Scientist: Which surface does this nanobody cover on its target, a putative pterin-4-alpha-carbinolamine dehydratase?

The target sequence is: MSELAQERCVACRKSAPRVTSGDVAELKPQIPDWMLYEVGGIPRLERIFRFPDFKTALAFTVRVGDLAEAEEHHPMLVTEWGRVTVMWWTHAINGLHRNDFVMAAKTDQLAAEFAERSHDQMR

The starting nanobody is: QVQLVESGGGLVQAGGSLRLSCAASGYTDSIAQMGWYRQAPGKERELVAGISMRSSYTYYADSVKGRFTISRDNAKNTVYLQMNSLKPEDTAVYYCAALTRSVDSKTYWGQGTQVTVSS

The two are predicted to dock like this:
Amino acid sequence: MSELAQERCVACRKSAPRVTSGDVAELKPQIPDWMLYEVGGIPRLERIFRFPDFKTALAFTVRVGDLAEAEEHHPMLVTEWGRVTVMWWTHAINGLHRNDFVMAAKTDQLAAEFAERSHDQMR
Amino acid sequence: QVQLVESGGGLVQAGGSLRLSCAASGYTDSIAQMGWYRQAPGKERELVAGISMRSSYTYYADSVKGRFTISRDNAKNTVYLQMNSLKPEDTAVYYCAALTRSVDSKTYWGQGTQVTVSS
């Protein structure tokens, strides 16, 4: 899990192949709380993160946005009161690339850092 | 909270077949994905197969592709693993996993069922 979070994203061409079923089987255990599903034939990774209010959810959203800019790989984000839904897929290939799993792992690491701050503030 | 109960494990000769079942109970409406993992003695747990409960998306480890089939019965909140052409290398404890989506994404695990394939 932390190994994948340390990896950098690579440039992904329109012609790059999607991850295979076997690739998914190797990578998914490293991000166990991320769901895999298709919408319109396009597979994606999704995880929901909870927060105490909208302000905290929005702050997390911004942090994921900063991560996406740094790696030049961008998610779909849905921010609601008390939660953020994060979705990764590679738009250029309309599917999943190793980058999406890397970003999911980095998102998990970021969320863990957020949880530590929230825990400290509850004192 | 989700509880998972596996069944269908046992002893089988190489080349034989088994069908594993995993029945989910509790807050089952929140289950978005289910899957099977296995762990052989002295080895790390590995994913065998996964299935979305929300779409037709399935995936398989290369070592079982073409031999194992994951399927679901949403009315019973149950997933199945049909294991054909079994090999001694398939010997492991098989665990069911369910990923929920309701409040947080969280993974629940069953207690496991032993599959032993003799040569």

Colleague: It covers a target helix from S21 to P29, a loop from P32 to W34, and strands carrying M35 to E38 and R47 to R50. Numbering is sequential along each chain, with no antibody scheme. All structures and binding outcomes here are computed, and none is confirmed by measurement.

Scientist: Each step is compared with the incumbent, the best design so far. Might the binder changes Y57->N and R101->S be expected to weaken binding?

Colleague: Yes, far poorer binding is expected, with no reliable pose. Binder Y57 lies against target L36, Y37, E38 and P43, while R101 meets target M35 and I48 and forms a salt bridge with E46. Short polar replacements probably cannot cover that surface.

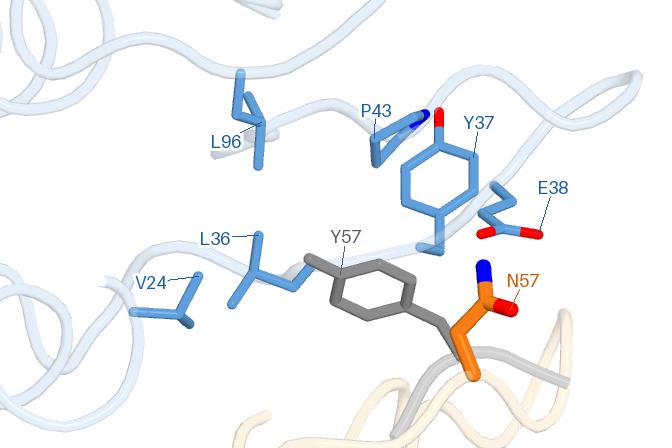
Y57->N is overlaid on the earlier pose near target L36, Y37 and E38, with the old side chain gray, the new orange and target residues blue. Dashes in these pictures mark polar contacts in a single prediction; the text goes by what most predictions agree on, which may be fewer bonds.

Scientist: Say whether S52->Y with S105->I hurts or helps.

Colleague: It hurts predicted binding greatly. Binder S52 rests against target Y37, and S105 hydrogen-bonds to the backbone of target I48. Tyrosine may crowd its site and isoleucine lacks the hydroxyl, but the variant's placement is too uncertain to tell.

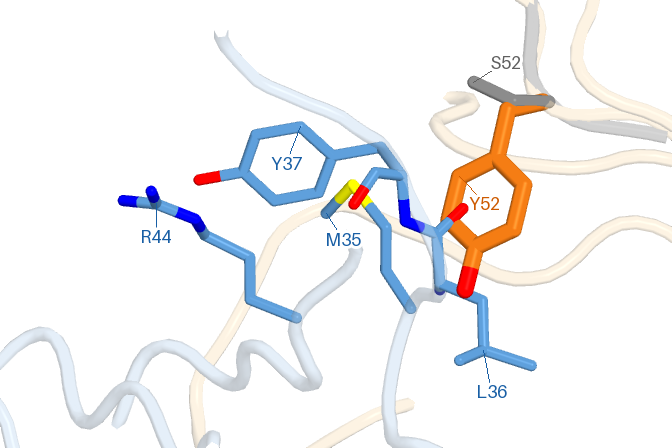
S52->Y is overlaid on the earlier pose near target M35, L36 and Y37.

Scientist: Is the variant with Y57->F, D104->T and S105->F predicted to be the better binder?

Colleague: No, it is predicted to be far worse, without a trustworthy pose. Binder Y57 loses only its hydroxyl, and D104 merely grazes target R50. A bulky ring replacing binder S105 beside target D33 and R47 is a plausible cause, though not an isolated one.

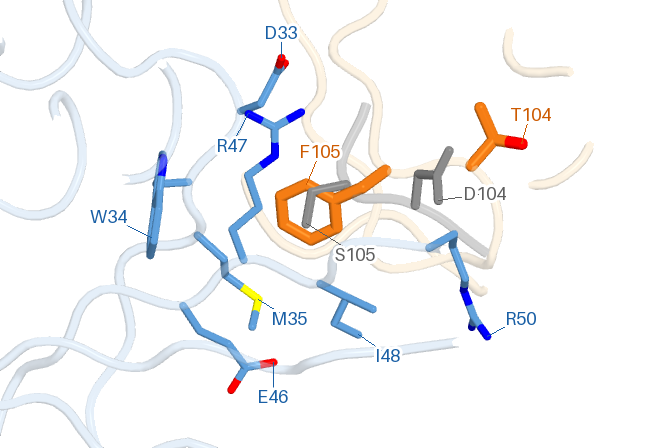
S105->F and D104->T appear with target D33, R47, I48 and R50.

Scientist: Does combining R54->K, S56->G and D104->K hurt binding?

Colleague: Yes, predicted binding weakens. Binder R54 leans on target Y37 and pairs with E46, whereas lysine holds neither contact, suggesting that charge alone does not replace arginine. Binder positions 56 and 104 also lose their faint contacts with target E38 and R50.

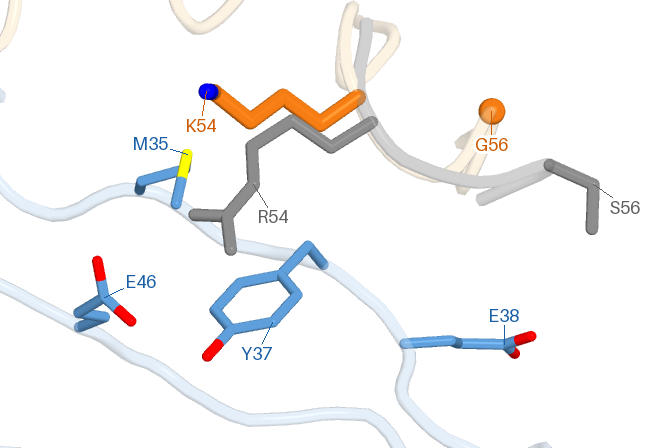
R54->K and S56->G appear with target Y37, E38 and E46.

Scientist: Might S52->L, R54->M, S55->W and R101->I give poorer binding?

Colleague: Yes, much poorer binding is expected, and no clear pose emerges. These hydrophobic side chains cannot form either arginine's salt bridge with target E46. Tryptophan may also fit badly where binder S55 hydrogen-bonds to the backbone of target E38.

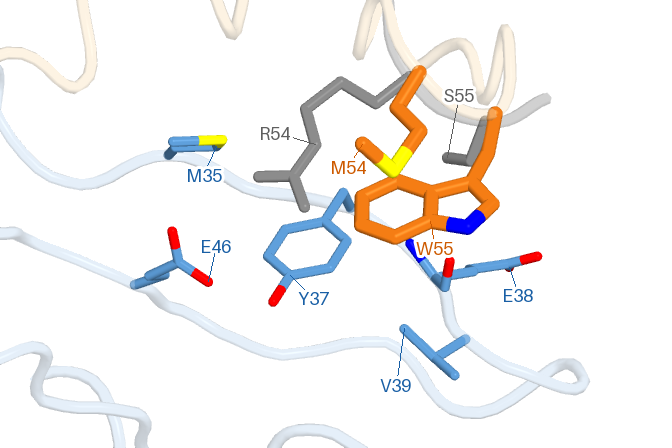
S55->W and R54->M are overlaid on the earlier pose near target Y37, E38 and E46.

Scientist: Say whether Q33->F, R54->L, V103->Q and T107->N hurt or help.

Colleague: They hurt badly in the prediction, leaving the pose unresolved. Binder Q33 hydrogen-bonds to the backbone of target L36, T107 bonds to target P32 and D33, and R54 pairs with target E46. Disturbing these links probably matters more than replacing V103, which only brushes target R50.

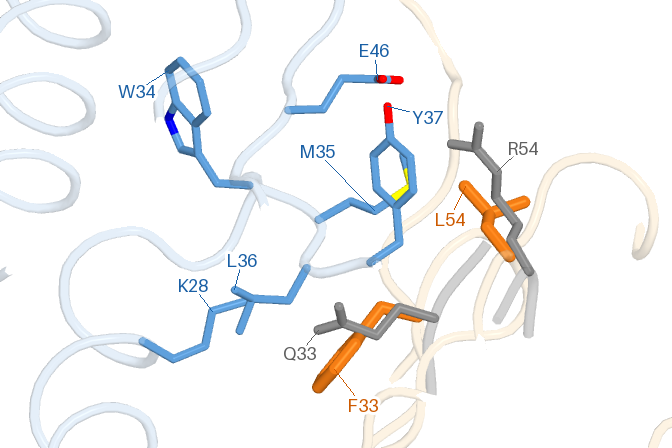
Q33->F and R54->L are overlaid on the earlier pose near target L36, Y37 and E46.

Scientist: Is A32->G with D104->N predicted to bind better?

Colleague: Yes, it is predicted better and becomes the incumbent. Glycine makes less contact with target M35, and asparagine grazes target R50 as aspartate does. The contacts do not explain the gain.

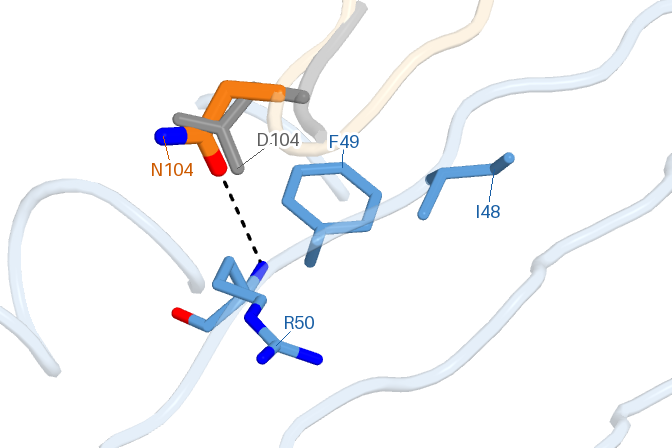
D104->N appears with target I48, F49 and R50.

Scientist: Do G32->A, Y57->W, R101->L and N104->G hurt binding?

Colleague: No, they help predicted binding, and all are carried forward. Binder L101 gives up the salt bridge with target E46 but still meets M35 and I48, nonpolar partners that plausibly suit leucine. W57 keeps target L36 while releasing E38 and P43, and binder positions 32 and 104 stay peripheral.

Elsewhere, binder S52 and S55 let go of target Y37 and E38. Binder Q33 gains contact with target M35, and L47 and Y59 gain hydrogen bonds to the target helix. No single change can take the credit.

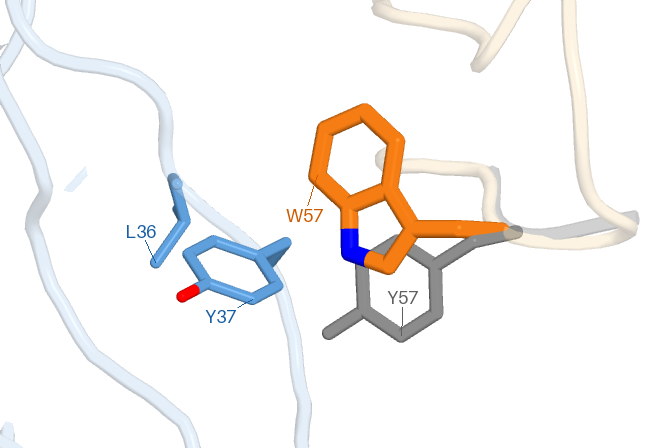
Y57->W appears near target L36 and Y37, with the old binder overlaid on the new pose.

Scientist: Might G104->I with K106->R bind more poorly?

Colleague: Yes, far poorer binding is expected. Isoleucine sits more fully against target R50, arginine skims target D33 as lysine does, and binder Y37 gains a hydrogen bond to target K28. These contacts do not account for the loss, though a branched residue might strain the CDR3 loop.

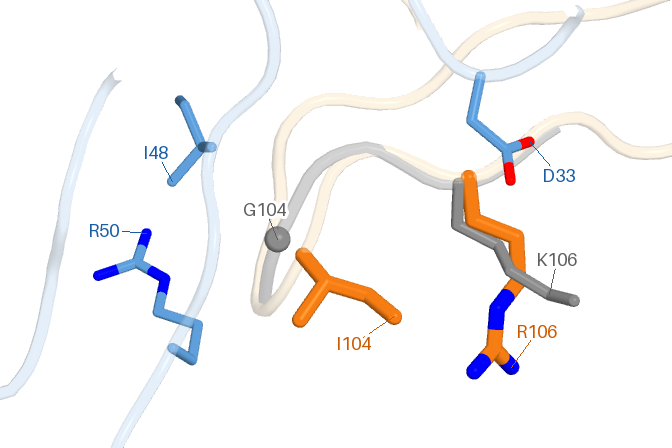
G104->I and K106->R appear with target D33, I48 and R50.

Scientist: Say whether A32->Y, Q33->W and W57->I hurt or help.

Colleague: They hurt modelled binding severely, and the pose is uncertain. The new rings may crowd target M35 and disrupt binder Q33's hydrogen bond to target L36. Isoleucine also offers that leucine less surface than tryptophan does.

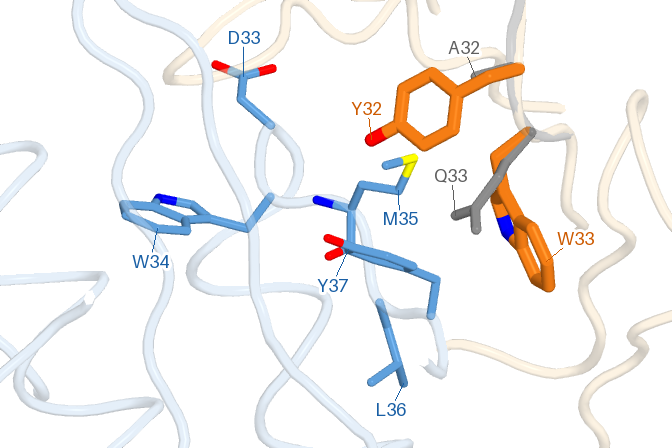
Q33->W and A32->Y are overlaid on the earlier pose near target M35 and L36.

Scientist: Is the variant with S56->D, Y59->F and T100->S predicted to be better?

Colleague: Yes, it is predicted better and becomes the incumbent. Binder F59 stays against target S21 and V24 without tyrosine's hydrogen bonds to the helix backbone, suggesting that the ring suffices. Binder positions 56 and 100 have no lasting contact before or after.

Binder Y37 and R45 gain contacts with target K28 and P29, while binder L47, V103 and T107 lose some of theirs. Which change helps is unclear.

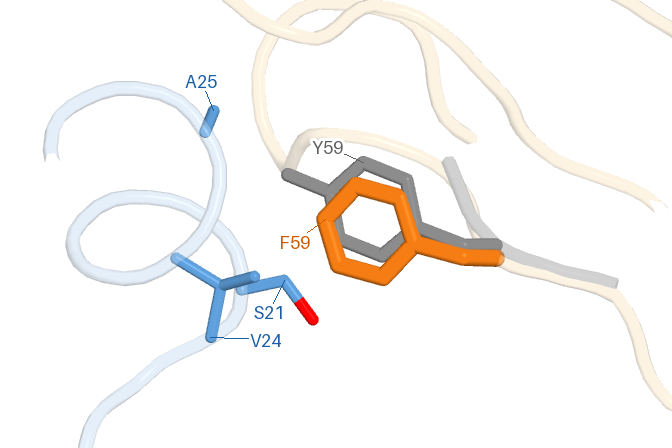
Y59->F appears with target S21, V24 and A25.

Scientist: Do L99->S, G104->T and T107->I hurt binding?

Colleague: Yes, predicted binding falls sharply, with no dependable pose. Binder L99 covers target D33, W34 and M35, probably too much surface for serine. Isoleucine removes T107's hydroxyl beside target P32, and threonine may restrict the loop near target R50.

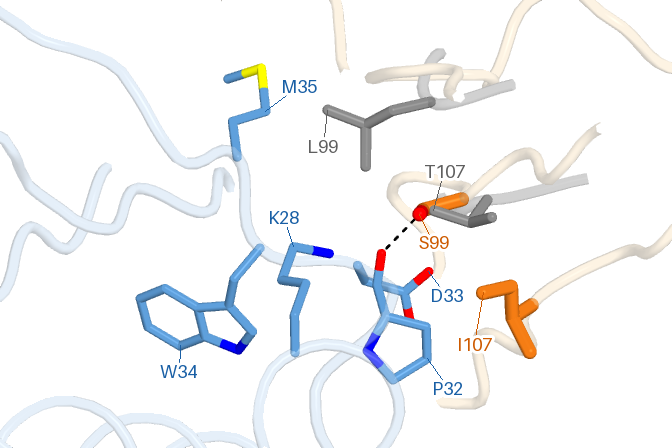
L99->S and T107->I appear with target P32, D33, W34 and M35.

Scientist: Might F59->Y, L99->P, S105->E and T107->P weaken binding?

Colleague: Yes, much weaker binding is expected, and placement is unreliable. Tyrosine restores an earlier residue beside the target helix. More likely culprits are the prolines, which lack backbone amide hydrogens and may distort CDR3 beside target D33, or glutamate, which may disrupt binder S105's bonds to target I48.

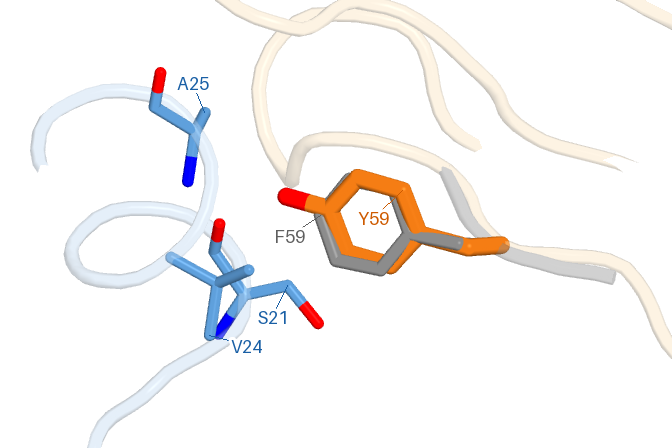
F59->Y is overlaid on the earlier pose near target S21, V24 and A25.

Scientist: Say whether S30->G, L99->S and S105->I hurt or help.

Colleague: They hurt computed binding greatly, leaving no convincing pose. Binder S30 has no stable target contact, so suspicion falls on losing leucine's bulk against target W34 and serine's hydroxyl beside target I48.

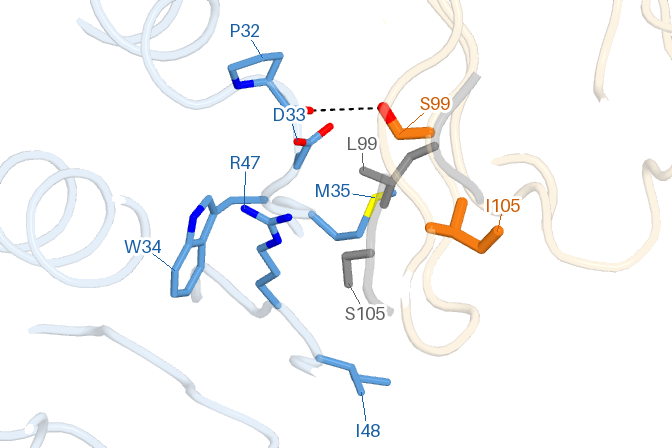
S105->I and L99->S appear with target W34, M35, R47 and I48.

Scientist: Is L99->R with K106->R predicted to bind better?

Colleague: No, it is predicted far worse and cannot be placed reliably. Replacing binder L99 puts a charge against target W34 and M35, which probably prefer a nonpolar partner. K106 only brushes target D33, but K106->R also appears in an earlier losing step and may contribute.

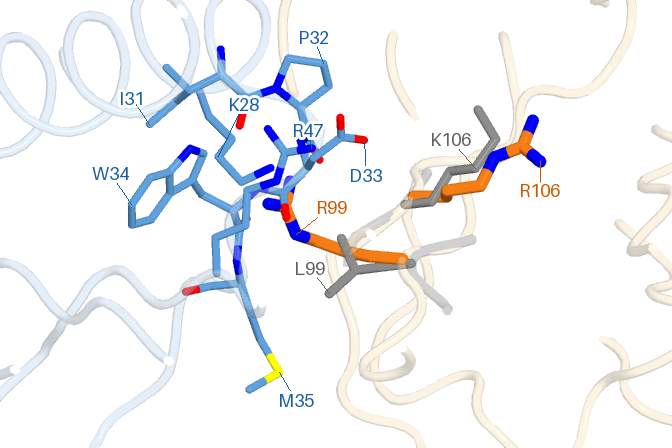
L99->R and K106->R are overlaid on the earlier pose near target D33, W34 and M35.

Scientist: Do W57->Q, F59->M, G104->A and S105->T hurt binding?

Colleague: Yes, predicted binding is far worse, and the pose changes. Binder residue 57 moves from target L36 to M35 and E46 through I48, while residue 59 leaves the helix for target Y37. Binder residues 104 and 105 swing from the strand to around target A25. The aromatic rings and serine may together set the incumbent's orientation.

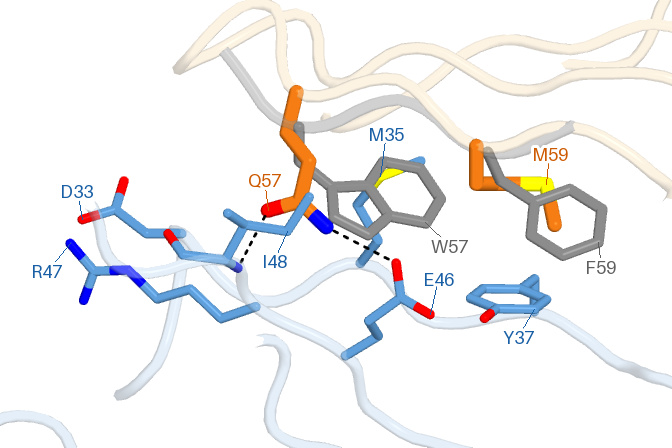
W57->Q and F59->M appear near target M35, Y37 and I48, with the old binder overlaid on the new pose.

Scientist: Might S102->R, V103->W and G104->D give poorer binding?

Colleague: No, similar binding is expected, so the incumbent stays. Binder W103 and D104 turn glancing contacts with target R50 into closer ones, including a hydrogen bond from W103's backbone, while R102 loses touch. The extra contact brings no apparent net benefit.

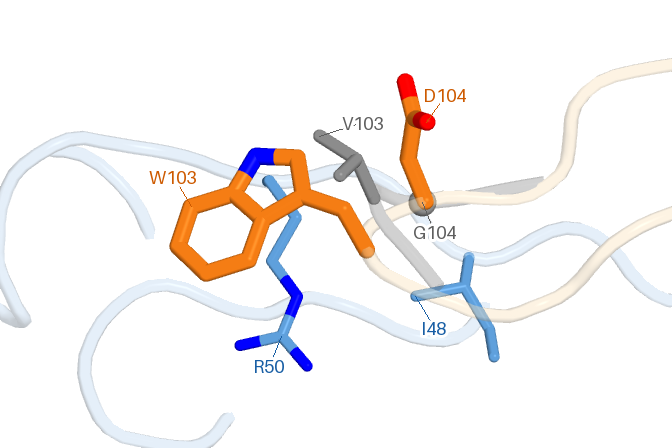
G104->D and V103->W appear with target I48 and R50.

Scientist: Which design is best overall?

Colleague: The incumbent, which is predicted to bind far better than the start. It carries S56->D, Y57->W, Y59->F, T100->S, R101->L and D104->G.

Its sequence is: QVQLVESGGGLVQAGGSLRLSCAASGYTDSIAQMGWYRQAPGKERELVAGISMRSDWTFYADSVKGRFTISRDNAKNTVYLQMNSLKPEDTAVYYCAALSLSVGSKTYWGQGTQVTVSS

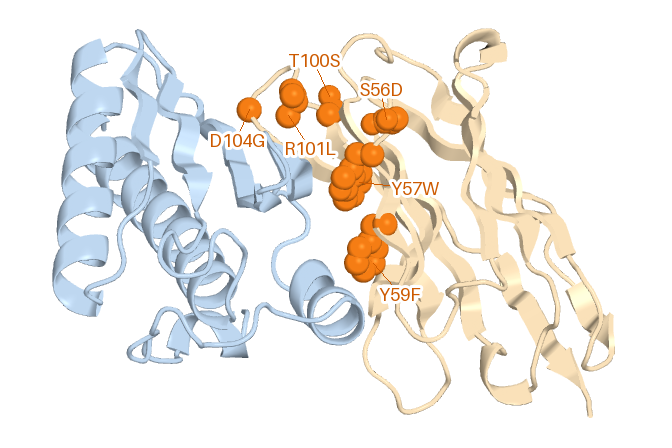
The final complex shows the target in pale blue, the binder in pale orange and side chains differing from the start as orange spheres.

Scientist: What does this target want from a binder?

Colleague: The predictions favor aromatic residues at binder positions 57 and 59, against target L36 and V24, and leucines at 99 and 101, against target W34, M35 and I48. They also favor polar residues that meet the target backbone: binder Q33 at target L36, S105 at target I48, and T107 at target P32. The binder framework supports these, with Y37, R45, L47, D62 and K65 along the helix and W109 against target P32.

They disfavor serine, arginine or proline at binder position 99, large rings at 33, and enlarging S105. Because every step combines changes, these preferences remain inferences.